Biochemist: The target is an Actinomycetes bacterium's ferrous iron transporter FeoA-like domain-containing protein.

Target sequence: MVARIDERLGHPDRCPHGWPVDPEVEKAENRDLAPLSALEPGARATIVRLAEHDGDLLHWFYDQDLVPGREIEVRETQPAAGQVTVKLNGHERAIGEKAADGLFVRQTA

Starting minibinder: QSRRRRLREFISMGRRVARGSPRLRDKAEMLIELLEEALRDGVSPRGFRLLRSYAYFYDEEYRREQAQ

Folding the sequences together gives this model.
């Protein structure tokens, strides 16, 4: 079944939400990624994968332009409020910590 | 069991896309065929994740069309 799915979709290397199709590639890549919620203030990162378990969360990510390839900077963390403040496309916004858990990023600085 | 319910939800989602978007119709219909096969024959966790990914992706593409 997986081979048929892969063929009909054109042999993608990654799903549209950034997850490698090959599990060995995914496992190796995991070493370079962290959830956004784990980064410290001042960190810069590129979004690589979006959690896919919750379609409403995915829609919210797209509405906020929180999509694979975007660069993001962690400006401040507010653990007591369960929030992280980020800069994206020159604008600051607060992201709930649970949503930030679903943004898997590669830290670039 | 709950995976089967999710597959039926994805089929319903894909049908809405196919009805509403001439641009996405062929892709959505192809995905529906794969989802129906998965429902009949079963699918591995990896296959399920891939089908889920594309079901949501075509739905997002349709939502973007509607917003333009």
């Amino acid at each position: 079944m997986v081979a048929r799915i892969d063929e009909r979709l054109g042999h993608p290397d990654r799903c549209p939400h950034g997850w490698p199709v090959d599990p060995e590639v995914e496992k190796a890549e995991n070493r370079d990624l962290a959830p956004l919620s784990a980064l410290e203030p001042g960190a810069r990162a590129t979004i690589v994968r979006l959690a896919e378990h919750d379609g409403d969360l995915l829609h919210w990510f797209y509405d906020q332009d929180l999509v694979p390839g975007r660069e993001i900077e962690v400006r401040e963390t507010q653990p007591a409020a369960g929030q992280v403040t980020v800069k994206l496309n020159g604008h600051e916004r607060a992201i709930g910590e649970k949503a930030a858990d679903g943004l898997f990023v590669r830290q670039t600085a | 069991q709950s995976r089967r319910r999710r597959l039926r939800e994805f089929i319903s989602m894909g049908r809405r896309v196919a009805r509403g978007s001439p641009r996405l119709r062929d892709k959505a219909e192809m995905l529906i065929e794969l989802l129906e096969e998965a429902l009949r024959d079963g699918v591995s966790p990896r296959g399920f994740r891939l089908l889920r990914s594309y079901a949501y992706f075509y739905d997002e593409e349709y939502r973007r069309e509607q917003a333009q």

Structural biologist: All structures and outcomes here are computed predictions, not measurements.

Biochemist: The first step mutates the binder with G47->M and R52->H. What happens?

Structural biologist: The pair ranks lower, so the starting design remains the parent sequence. In binder helix 3, M47 rests more fully against target V2 and I5, but H52 loses arginine's salt bridge and backbone hydrogen bond to target E52. That loss may outweigh the added packing.

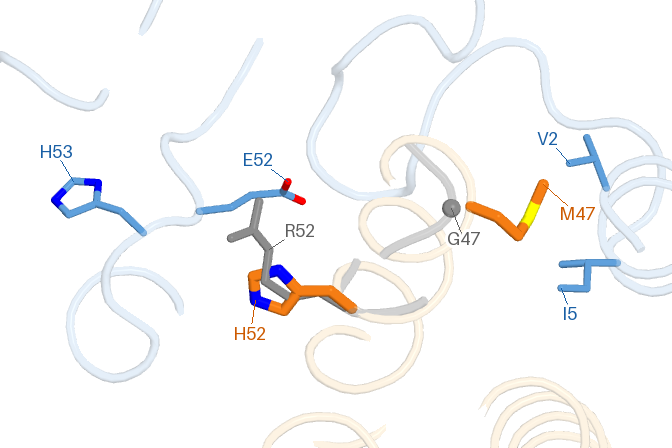
R52->H and G47->M near target V2, I5, E52 and H53, with old side chains gray, new ones orange and target residues blue. Each close-up shows one of several predicted models, with close polar atoms joined by dashes; the text follows the consensus of the predictions, so the two can differ.

Biochemist: What about F57->D, also in helix 3?

Structural biologist: The predicted effect is positive, and D57 enters the parent sequence. Both the aromatic ring and the small acid lie against target P16, so the contacts don't explain the gain.

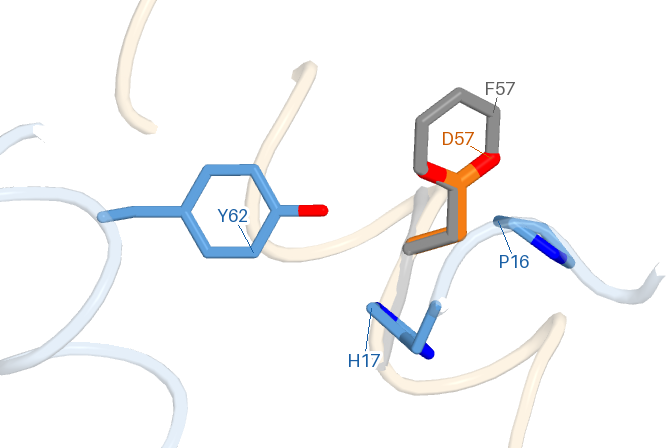
F57->D near target P16, H17 and Y62.

Biochemist: And A38->G with R49->V?

Structural biologist: They rank far lower, with no reliable placement of the binder. In the parent sequence, A38 grazes target M1 and R49 forms a salt bridge with target E26. Valine removes that charge and glycine may loosen helix 2; either could contribute.

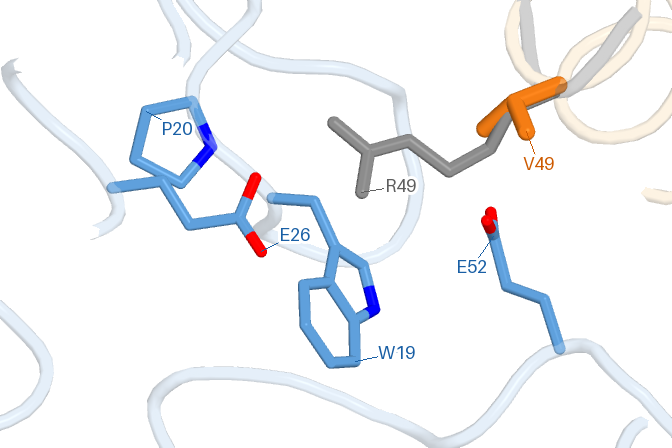
R49->V near target W19, P20, E26 and E52.

Biochemist: How do E33->Q and S53->Y fare?

Structural biologist: Predicted binding is much weaker, and the complex's arrangement is uncertain. Beforehand, binder E33 pairs with target R8, while binder S53 touches target C15 and hydrogen-bonds to target H17 and E52. Glutamine lacks the charge, and tyrosine may crowd serine's space.

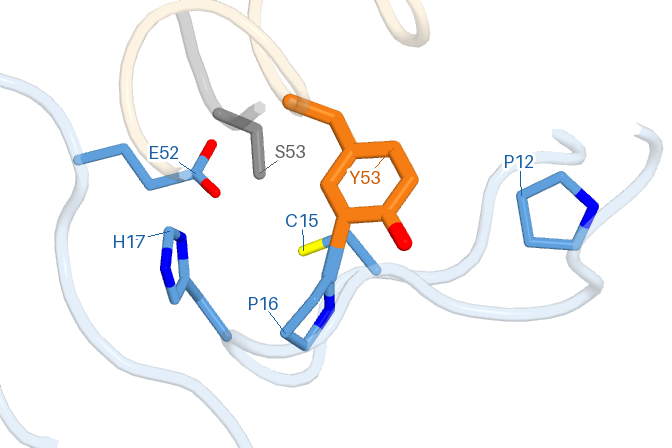
S53->Y near target P12, C15, P16, H17 and E52.

Biochemist: What follows from S44->P and E60->T?

Structural biologist: They are predicted to stabilize the complex, and both are kept. P44, in the loop before helix 3, packs against target V2, which serine only brushes. T60 gives up a hydrogen bond to target H59 but still touches target Y62 and removes a negative charge near target D63. Binder R63 trades its hydrogen bond to target H59 for a salt bridge with target D56. Better packing and less repulsion could both help.

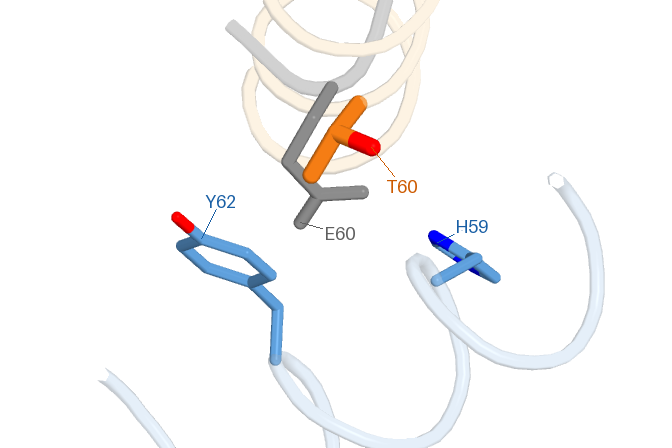
E60->T near target H59 and Y62.

Biochemist: What does E37->D do in helix 2?

Structural biologist: The ranking hardly moves, so E37 stays. The shorter acid keeps the salt bridge with target R4 but loses packing against target M1 and R4, apparently at little cost.

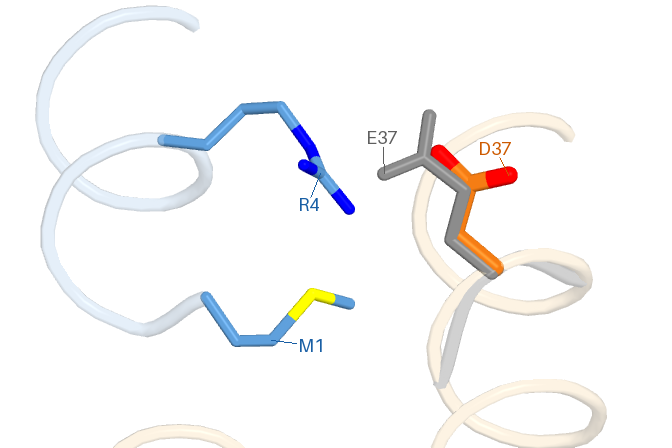
E37->D near target M1 and R4.

Biochemist: How about L34->G with R49->K?

Structural biologist: This step's predicted effect is negative. Binder K49 preserves the salt bridge to target E26, whereas G34 loses leucine's contacts with target I5 and R8. Stripping that hydrophobic side chain from helix 2 seems the likelier cause, though the mutations aren't separated.

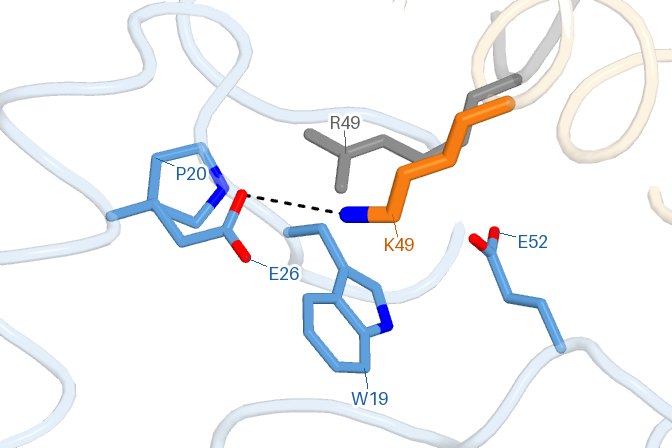
R49->K near target W19, P20, E26 and E52.

Biochemist: And I32->V?

Structural biologist: Predicted binding is essentially unchanged, and I32 stays. Neither side chain at this helix 2 position makes lasting contact with the target.

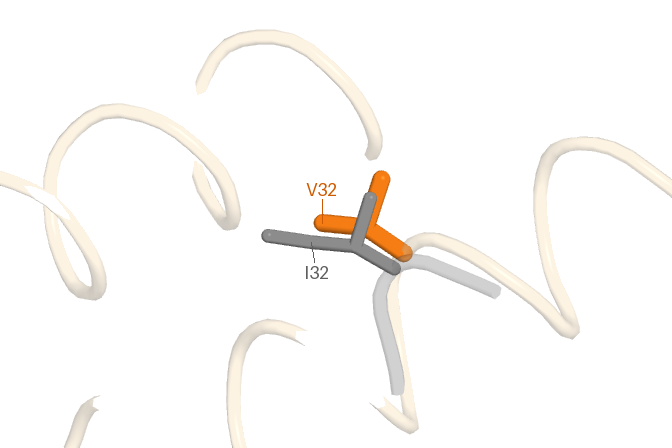
I32->V, with no target residue close enough to be drawn.

Biochemist: What comes of R46->H in helix 3?

Structural biologist: It ranks about level with the parent sequence and isn't adopted. Arginine lies against target P23; histidine instead touches target V21 and hydrogen-bonds to its backbone, perhaps an even exchange.

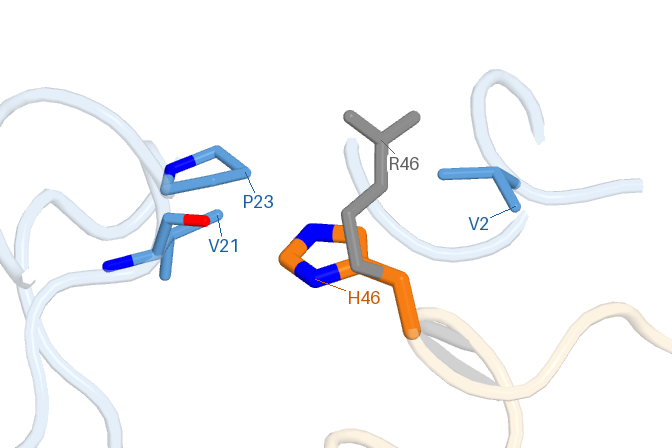
R46->H near target V2, V21 and P23.

Biochemist: Further along that helix, what about Y56->V?

Structural biologist: It is predicted to destabilize the complex greatly. Tyrosine covers target G55 and L58, while valine meets target H17 and L58. Binder R52 loses its backbone hydrogen bond to target E52, and binder R63 its salt bridge. New hydrogen bonds to target H59 apparently can't compensate. A broad ring may suit the surface that glycine leaves open.

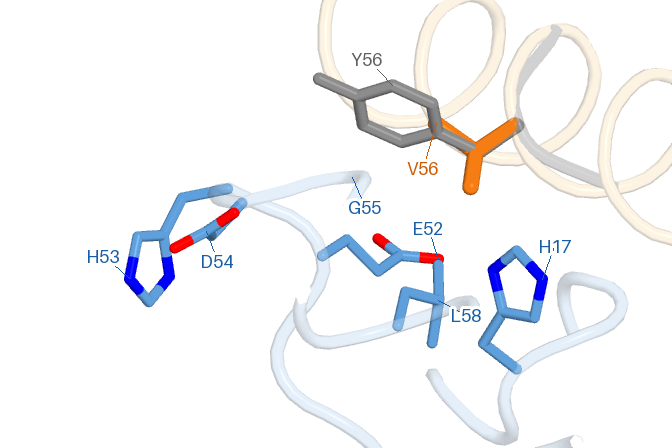
Y56->V near target H17, E52, H53, D54, G55 and L58.

Biochemist: And Y56->D at the same position?

Structural biologist: That ranks far lower too, without a dependable binding arrangement. Aspartate presumably can't replace the ring against target G55 and L58, and it brings negative charge to an acidic neighborhood. Both replacements suggest that tyrosine's size matters.

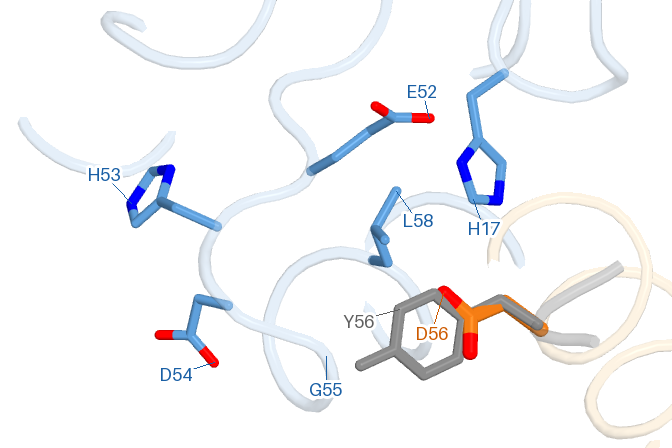
Y56->D near target H17, E52, H53, D54, G55 and L58.

Biochemist: How does E37->L compare?

Structural biologist: The predicted effect is neutral, so glutamate remains. Leucine keeps the packing against target M1 and R4 without the salt bridge. Since aspartate does the reverse, either interaction may suffice here.

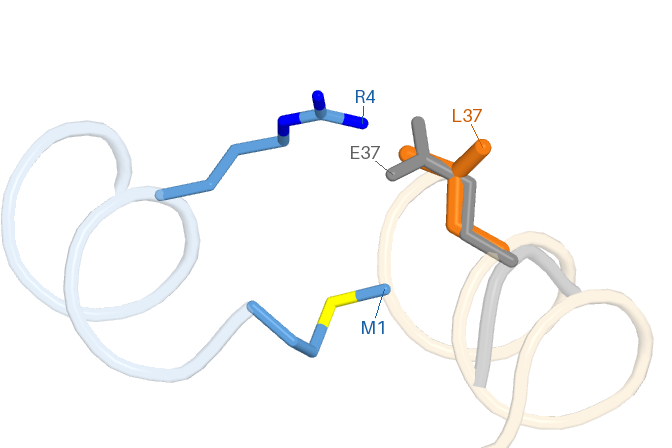
E37->L near target M1 and R4.

Biochemist: What happens with Y54->F in helix 3?

Structural biologist: Predicted binding is weaker. Phenylalanine retains contact with target L9 and P16 and adds target P12. The tyrosine hydroxyl seems useful, but the contacts don't reveal why.

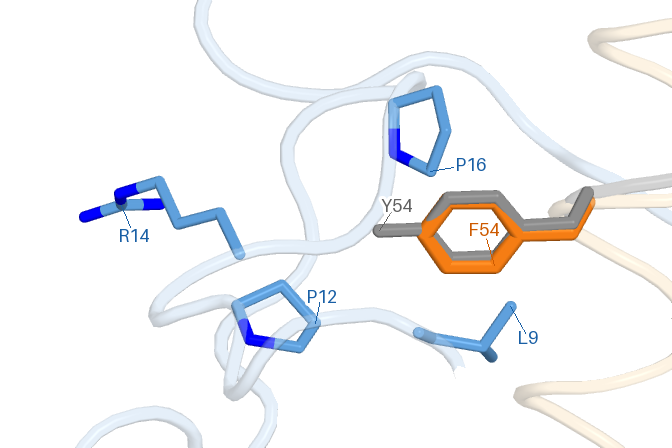
Y54->F near target L9, P12, R14 and P16.

Biochemist: And next door, S53->L?

Structural biologist: The predicted effect is strongly negative, leaving the binder's position unresolved. Serine sits against target C15 and hydrogen-bonds to target E52. Leucine's side chain is bulkier and can't make that bond. A need for something small and polar would also fit the earlier step containing tyrosine.

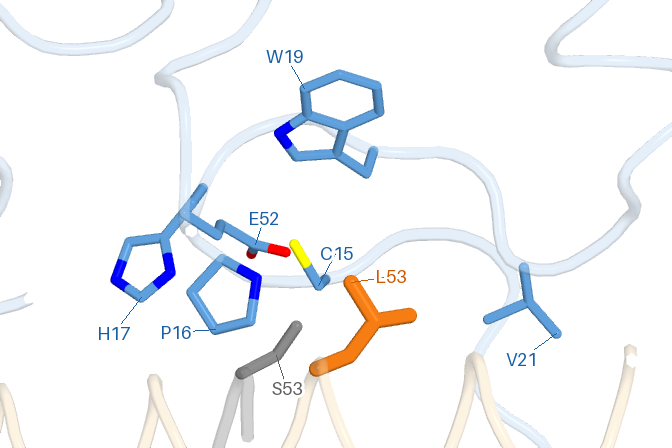
S53->L near target C15, P16, H17, W19, V21 and E52.

Biochemist: What do M30->K and R52->Q do together?

Structural biologist: They rank much lower. In binder helix 2, K30 loses methionine's contact with target R8, whose positive charge might repel it. Binder Q52 keeps the backbone hydrogen bond to target E52 but loses the packing and salt bridge. Either mutation could be responsible.

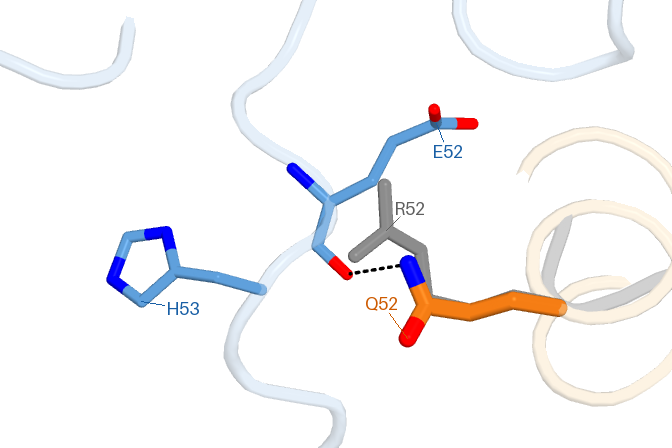
R52->Q near target E52 and H53.

Biochemist: How about M13->L with E61->Q?

Structural biologist: Predicted binding is stronger, and both join the parent sequence. Neither position, in helices 1 and 3 respectively, touches the target consistently before or after. However, binder T60 gains packing and R63 a hydrogen bond with target H59, while binder R64 gains a salt bridge with target D63. The benefit may be indirect, and can't be assigned to one mutation.

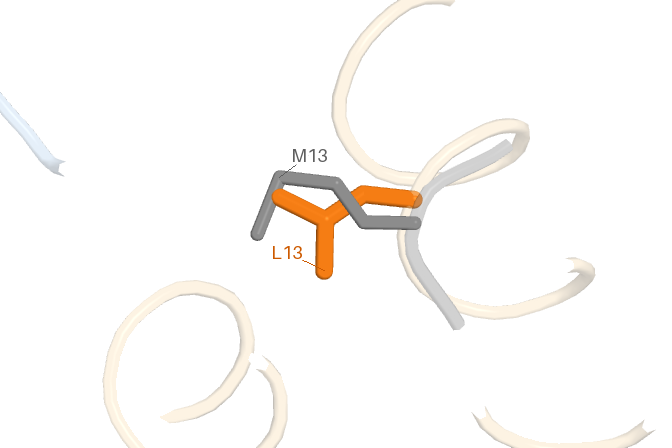
M13->L, with no target residue close enough to be drawn.

Biochemist: What about R52->F and Y58->I?

Structural biologist: The pair is predicted to destabilize the complex severely. Binder F52 loses all of arginine's interactions with target E52, and I58 loses tyrosine's glancing contact with target L9. Every step replacing R52 ranks lower, which suggests its charge matters, although each includes another mutation.

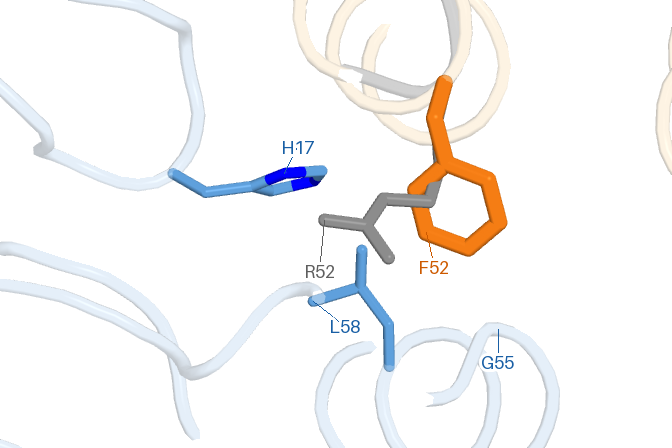
R52->F near target H17, G55 and L58, with the old binder laid onto the new pose.

Biochemist: And R46->Q with R49->V?

Structural biologist: This ranks lower and is set aside. Binder Q46 only grazes target V2, where arginine packs against target V2 and P23. Binder V49 loses the salt bridge to target E26, and binder R52 loses its own to target E52. Less charge pairing plausibly explains the drop.

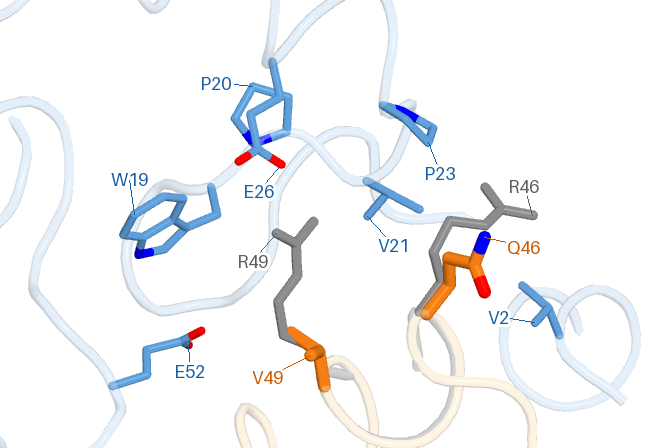
R46->Q and R49->V near target V2, W19, P20, V21, P23, E26 and E52.

Biochemist: Which design is best overall?

Structural biologist: The one carrying M13->L, S44->P, F57->D, E60->T and E61->Q. It ranks far higher than the start, and its interface is predicted with confidence.

Final sequence: QSRRRRLREFISLGRRVARGSPRLRDKAEMLIELLEEALRDGVPPRGFRLLRSYAYDYDTQYRREQAQ

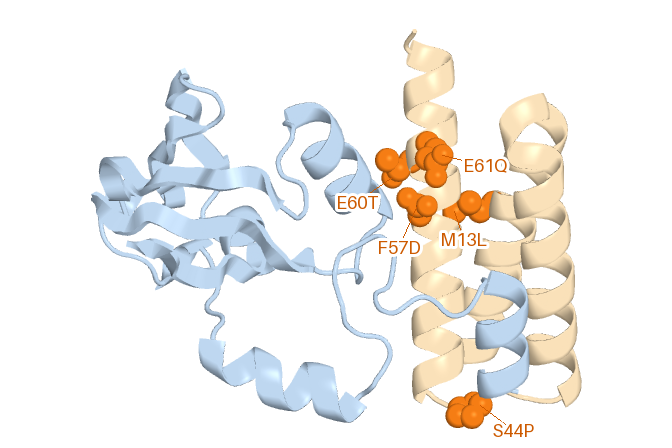
The final complex, with the target pale blue, the binder pale orange and side chains that differ from the start as orange spheres.

Biochemist: So what does this target want from a binder?

Structural biologist: The predictions favor an interface carried mainly by binder helix 3. They prefer positive side chains at binder 49 and 52, facing target E26 and E52, and a small polar serine at 53 beside target C15. Tyrosine is preferred at binder 54, against target L9 and P16, and at 56, across target D54, G55 and L58. From helix 2, hydrophobic M30 and L34 cover target I5, R8 and L9, while binder 37 accepts an acid or leucine.

The favored design also has aspartate at 57, proline at 44 against target V2, neutral residues at 60 and 61, and arginines at 63 and 64 pairing with target D56 and D63, though only the aspartate's benefit is isolated. The predictions argue against enlarging binder 53, shrinking 56 or removing the hydroxyl at 54. Less conclusively, because those mutations come in pairs, they disfavor losing the charges at 49 and 52 or the hydrophobic side chains at 30 and 34.